# Reshaping a minibinder for molybdenum cofactor biosynthesis protein B

Our target is molybdenum cofactor biosynthesis protein B from Neisseria bacilliformis.

Its sequence: MHQTPPPFRPLNIRILTASDTRSAAEDKSGDYLAAALQNAGHTLEGRQLCRDEKYQIRAAASDAIADPAVEILLITGGTGMFDRDITPDAVEILFDRPIPGFGEIFRAVSLEEIGLSTIQSRATAGIANRTLVFCLPGSTGACRTAWEKVIAPQLDPRINSCGFTRVFNAWDK

We start from this helical, 83-residue minibinder: SEEEEREFRRLLERAFEELDRVLEESKGFSDEEFEERFREPNREFYKKARKRFSKAEILRKIFKYSDEILRFLEKIREKRRNQ

This is the structural model for those sequences.
Amino acid sequence: MHQTPPPFRPLNIRILTASDTRSAAEDKSGDYLAAALQNAGHTLEGRQLCRDEKYQIRAAASDAIADPAVEILLITGGTGMFDRDITPDAVEILFDRPIPGFGEIFRAVSLEEIGLSTIQSRATAGIANRTLVFCLPGSTGACRTAWEKVIAPQLDPRINSCGFTRVFNAWDK
Amino acid sequence: SEEEEREFRRLLERAFEELDRVLEESKGFSDEEFEERFREPNREFYKKARKRFSKAEILRKIFKYSDEILRFLEKIREKRRNQ
């Protein structure tokens, strides 16, 4: 345990839901993420819904990446056991620096819930411009696992002083 | 050890058998219903494996048998598409 954890830095987080079938009123995964990030002390910058199509997702992600108000982009949907895995294909090409460790850890923590199926998960993360981007499966359970076990601790130096927020500290200078 | 490998192998083969059963029993189910049913044998596999192996050991063994597991899961997906 470190002697003096860095101070908590609230982050501006946008949520993008990729779905062909859900309306904003039906987006339980987006609802979960919005509540969870705010309960953790971060700011919900906005929410957006787009079609589960490669260039629709890529366009929405690019707009978020270009927007200096958006420090974190959480994308849910378009990847999963029976999905076409469109979201990783749409978004990974935008990364300046992929974070392959996110996918590795997400699959490891998912093992308890989805067992052998975890080996085929394509959840991914990366840095694009000055934005940290996470691509998550569309189910609320997957979003809860990703947020609680991986993302939230990495965004809270009071829990993990060597987490992902170190890049934001450097960028603030 | 060889004994640990045989035990893990038995757990893996049992899990495959249970997942095949779920596939057969889930004809006509929506994808959401099927995925929920598919989780149960996977959770049971993990619970049983954790009685003998650490989480790290389970992950290492899943990667050791990854070709076989991936081929099995692809077979399941293909059969599911034809339901």

The site on the target combines a mostly helical stretch, Arg107 to Gln120, with a loop carrying Met81, Phe82 and Asp83. Every structure and binding effect here is computed, not measured. We compare each candidate with the parent, the best binder so far.

## A15P, E35M and R39A

Binder Glu35 rests against target Phe82. Ala15 only grazes target Leu116, and Arg39 brushes the target's Glu113, Ile114 and Ser139. With all three replaced, the predicted interface is worse, so the parent stays. No reliable pose emerges. Proline may disrupt the first helix, but we cannot separate the replacements.

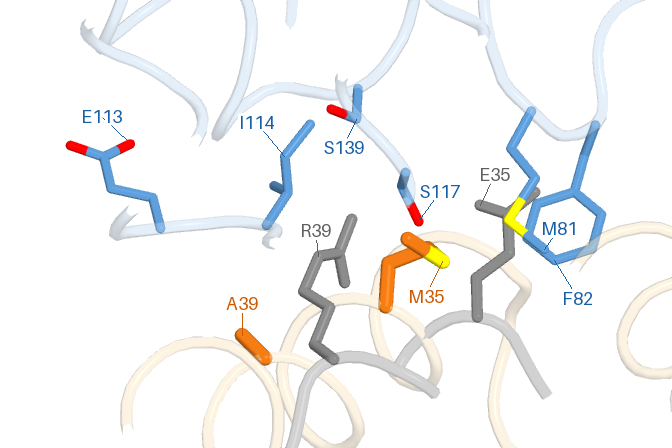
E35M and R39A near target Phe82, Glu113 and Ile114, with old side chains gray, new ones orange and target residues blue. Here and below, any dashes link polar atoms that lie close in one sampled model; a bond that most other predictions lack is treated as absent in the text.

## F38I

Phe38, in the binder's second helix, leans on target Met81. The F38I complex is predicted to hold less tightly than the parent, and we drop it. Its pose is uncertain; perhaps the shorter, branched isoleucine cannot reach the methionine.

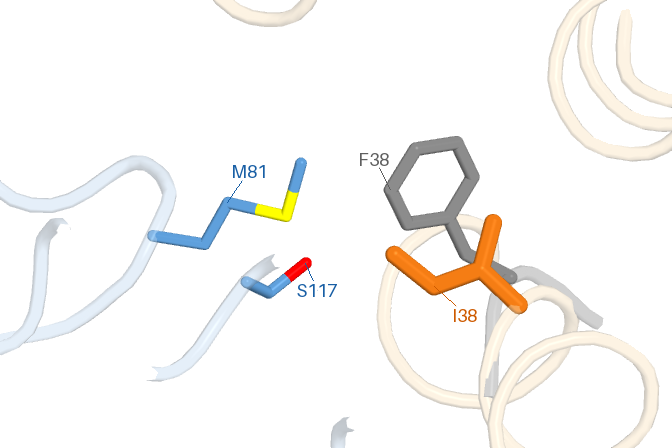
F38I, laid onto the parent's pose, with target Met81 and Ser117.

## N42Q and F45W

On the same helix, Asn42 hydrogen-bonds to the target's Ile114 and Leu116 backbone and to Ser117, while Phe45 touches target Leu116. Together, the replacements make the modelled binder stickier, and we keep both.

Gln42 retains those bonds and adds one to the Ser117 backbone. Trp45 stays on Leu116, and binder Arg39 settles against target Ile114. A longer amide and a broader ring may each help, though neither is tested alone.

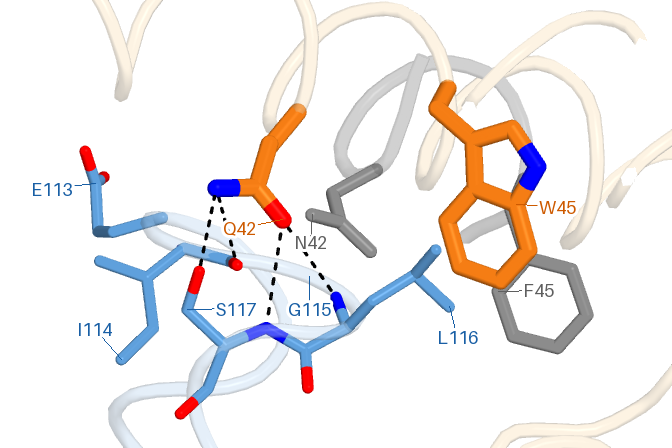
N42Q and F45W with target Ile114, Leu116 and Ser117.

## F63Y

Phe63, in the binder's third helix, has no lasting target contact. With F63Y, the binder is expected to bind more avidly, and it becomes the parent. Tyr63 and binder Ser66 now meet target Ile119, and binder Leu59 meets target Ala108. The added hydroxyl may suit a partly exposed edge, helping the helix settle.

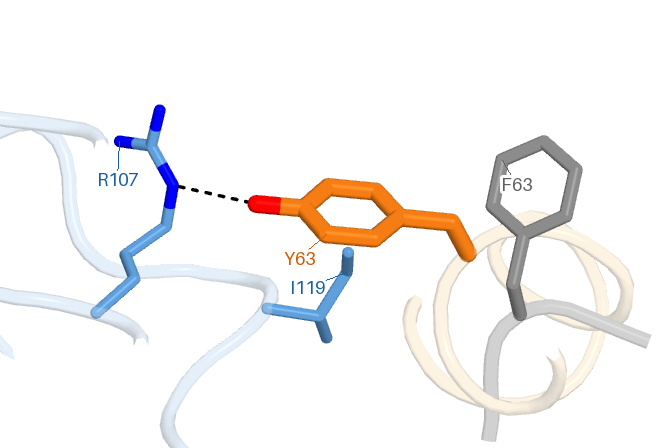
F63Y with target Arg107 and Ile119.

## L73F

Further along, binder Leu73 touches target Gln120. The L73F candidate performs about like the parent in the prediction, so we leave it. The ring reaches target Met81, Leu116 and Ser117 as well as Gln120, yet the extra contacts bring no clear gain.

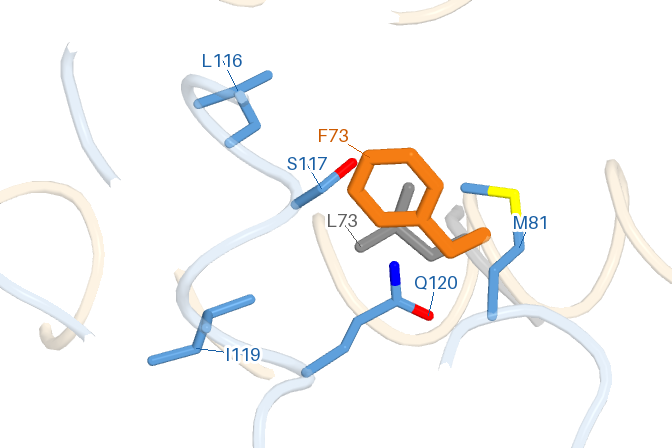
L73F with target Met81, Leu116, Ser117 and Gln120.

## F38M

We return to binder Phe38, against target Met81. Carrying F38M, the binder forms a weaker predicted interaction, and the parent stands. Met38 still touches Met81, and small contacts appear elsewhere, so lost partners don't explain this. A rigid ring may support the loop better than a flexible chain.

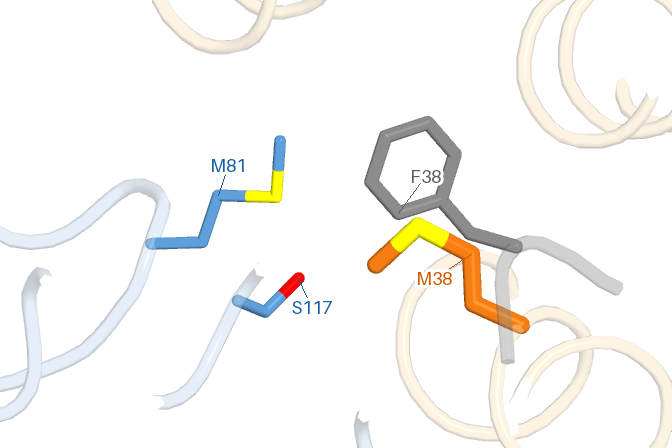
F38M with target Met81 and Ser117.

## Y46H

Tyr46, in the binder's second helix, lies against target Leu111 and Glu112. For Y46H, the computed interface is about as good, and we keep the parent. Histidine touches both residues, suggesting a smaller ring suffices.

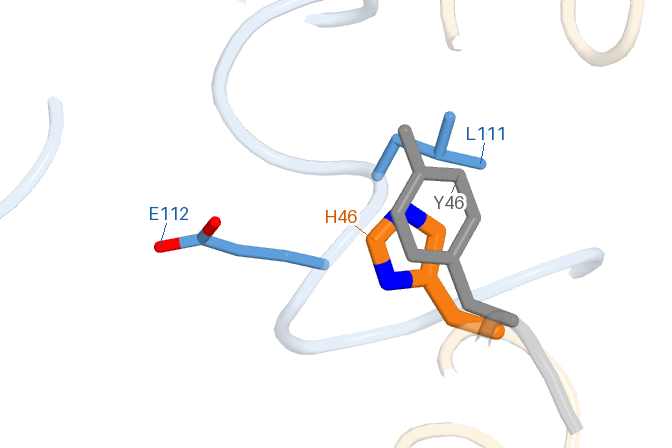
Y46H with target Leu111 and Glu112.

## F34W and L59F

Binder Phe34 sits on target Phe82, and binder Leu59 on target Ala108. This complex is predicted to hold far less tightly than the parent, and we discard it.

Phe59 adds target Arg107, but Trp34 has no steady partner. Binder Glu35 and Phe38 lose the target loop, and Gln42 loses its bond to the target's Ile114 backbone. Either larger ring might push the binder out of register.

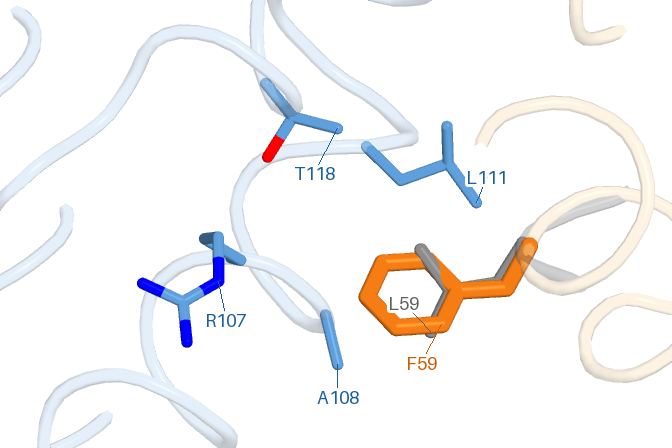
L59F with target Arg107, Ala108 and Leu111.

## Y46T

Back to binder Tyr46, over target Leu111 and Glu112. Y46T leaves the modelled binder about as sticky, so tyrosine stays. Threonine keeps both contacts and hydrogen-bonds to the Leu111 backbone. Binder Arg50 gains a salt bridge to Glu112, while Gln42 leaves target Gly115. The new polar contacts may only repay the cost of shedding water.

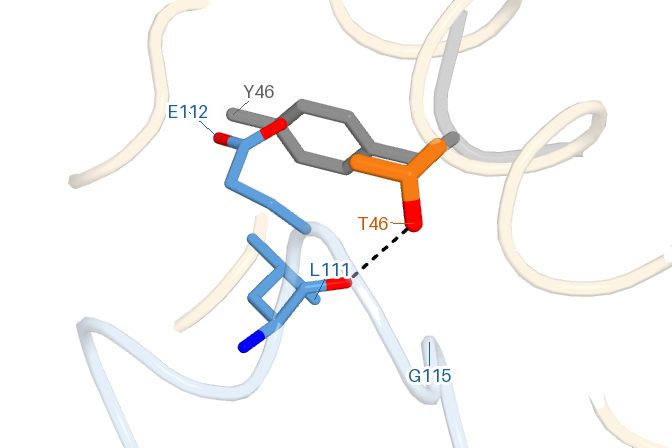
Y46T with target Leu111, Glu112 and Gly115.

## F34W, Y46I and L73T

Here Phe34 touches target Phe82, Tyr46 touches target Leu111 and Glu112, and Leu73 touches target Gln120. With these replacements, the binder is expected to bind far less avidly, and none is kept. No dependable pose emerges. F34W appears in both large setbacks so far, which makes it a suspect without isolating it.

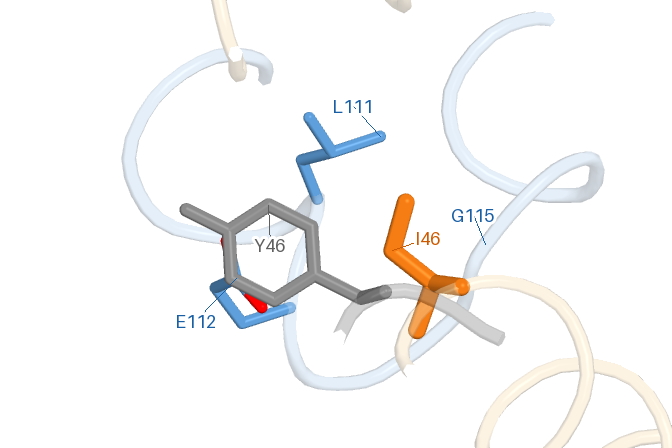
Y46I with target Leu111, Glu112 and Gly115.

## F38M and L73F

Now we combine replacements at binder Phe38, on target Met81, and Leu73, on target Gln120. Predicted performance is about that of the parent, which stays. Met38 scarcely reaches Met81, while Phe73 covers it along with target Leu116, Ser117 and Gln120. Since F38M alone was worse, the new ring plausibly compensates for the missing one.

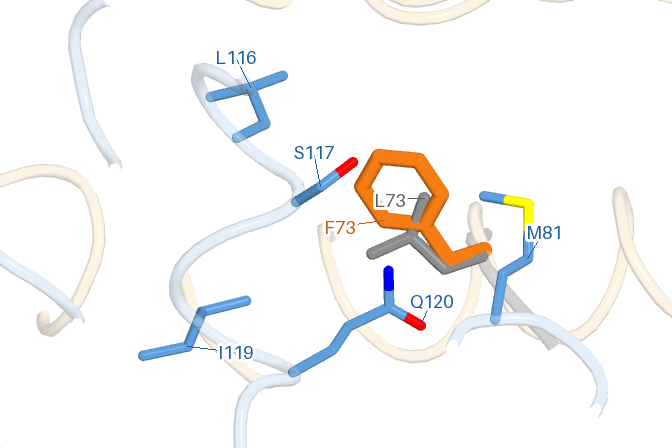
L73F with target Met81, Leu116, Ser117 and Gln120.

## L73F, E74D and R77G

In the binder's third helix, Leu73 touches target Gln120, Glu74 has no steady partner, and Arg77 lies on target Met81 and hydrogen-bonds to Gln120. Carrying these replacements, the binder forms a stronger predicted interaction, and all three go forward.

Phe73 meets target Leu116, Ser117 and Gln120, Asp74 stays unengaged, and Gly77 just skims target Phe82. Binder Phe38 and Ile76 gain Phe82 as Glu35 loses it, and Gln42 gives up its Ile114 backbone bond and Gly115 contact on the target. Removing the long arginine may let the loop nestle among hydrophobic residues, but the credit belongs to the set.

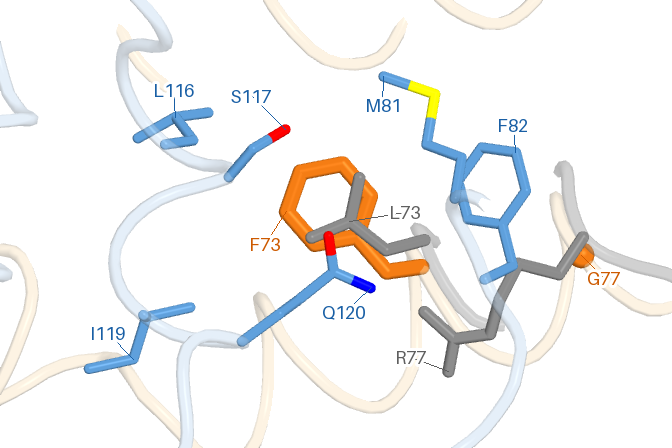
L73F and R77G with target Met81, Phe82, Leu116 and Gln120.

## F16A, Q42D and R43V

Binder Phe16 touches target Leu116, Gln42 bonds to target Leu116 and Ser117, and Arg43 rests on target Glu113. This candidate's predicted interface is far worse, so the parent remains. We have no trustworthy pose. Alanine may leave a cavity, and aspartate cannot donate hydrogen bonds as glutamine does. The more negative surface may also repel the target's glutamates.

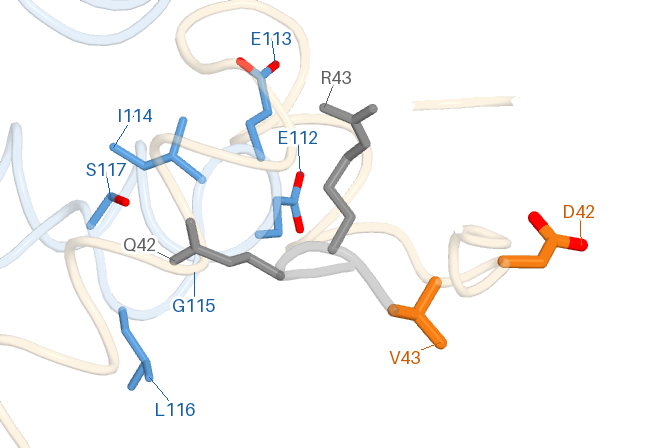
Q42D and R43V, laid onto the parent's pose, with target Glu113, Leu116 and Ser117.

## I69L

Ile69, in the binder's third helix, contacts target Leu116 and Ile119. The I69L complex is predicted to hold about as tightly as the parent, which we retain. Leucine keeps both partners, while binder Lys55 gains target Ala108 and Phe73 gains Ile119. Either isomer seems to fill this hydrophobic space.

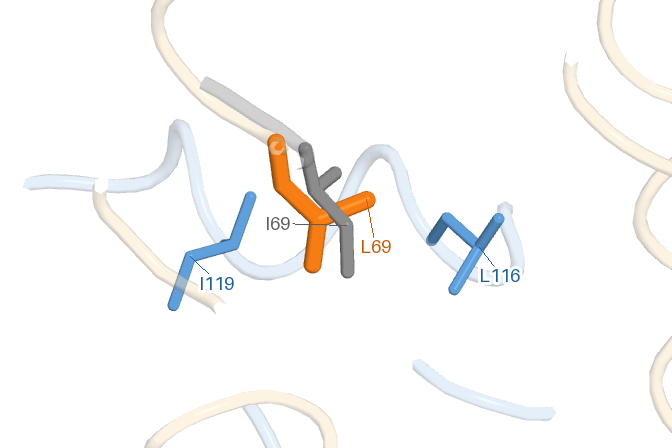
I69L with target Leu116 and Ile119.

## E7I and I69L

Glu7, in the binder's first helix, has no steady target contact, while Ile69 again lies on target Leu116 and Ile119. The pair leaves predicted stickiness essentially unchanged, and we keep neither. Leu69 holds the same partners, and Ile7 probably sits too far from the interface to matter.

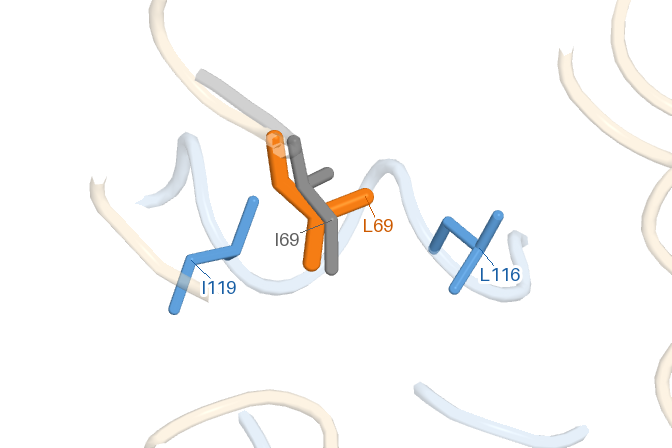
I69L beside target Leu116 and Ile119.

## What this target wants

The best design carries N42Q, F45W, F63Y, L73F, E74D and R77G. It is predicted to bind far better than the start, with a confidently modelled interface.

Its sequence: SEEEEREFRRLLERAFEELDRVLEESKGFSDEEFEERFREPQREWYKKARKRFSKAEILRKIYKYSDEILRFFDKIGEKRRNQ

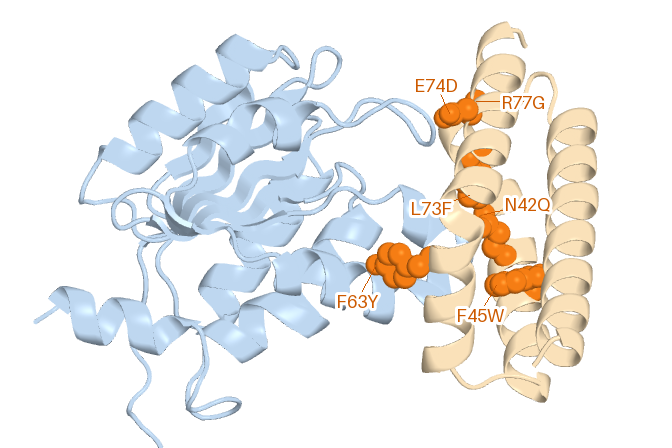
The final complex, with the target pale blue, the binder pale orange and side chains that differ from the start as orange spheres.

The predictions favor a hydrophobic cradle for target Leu116 and Ile119, built from binder Leu12, Phe16, Trp45, Ile62, Leu70, Phe73 and either isoleucine or leucine at 69. Beside it, they favor glutamine at 42, bonding to the target backbone, and tyrosine at 63, which in the final model also hydrogen-bonds to target Arg107. For the target's Met81 and Phe82, they favor phenylalanines at binder positions 34 and 38. Glycine at 77 is supported only together with Phe73 and Asp74, and position 46 tolerates histidine or threonine.

The predictions disfavor removing the ring at 38 without compensation. They also disfavor the combinations that put proline at 15 or tryptophan at 34, or that trim Phe16 and Arg43 while making position 42 acidic.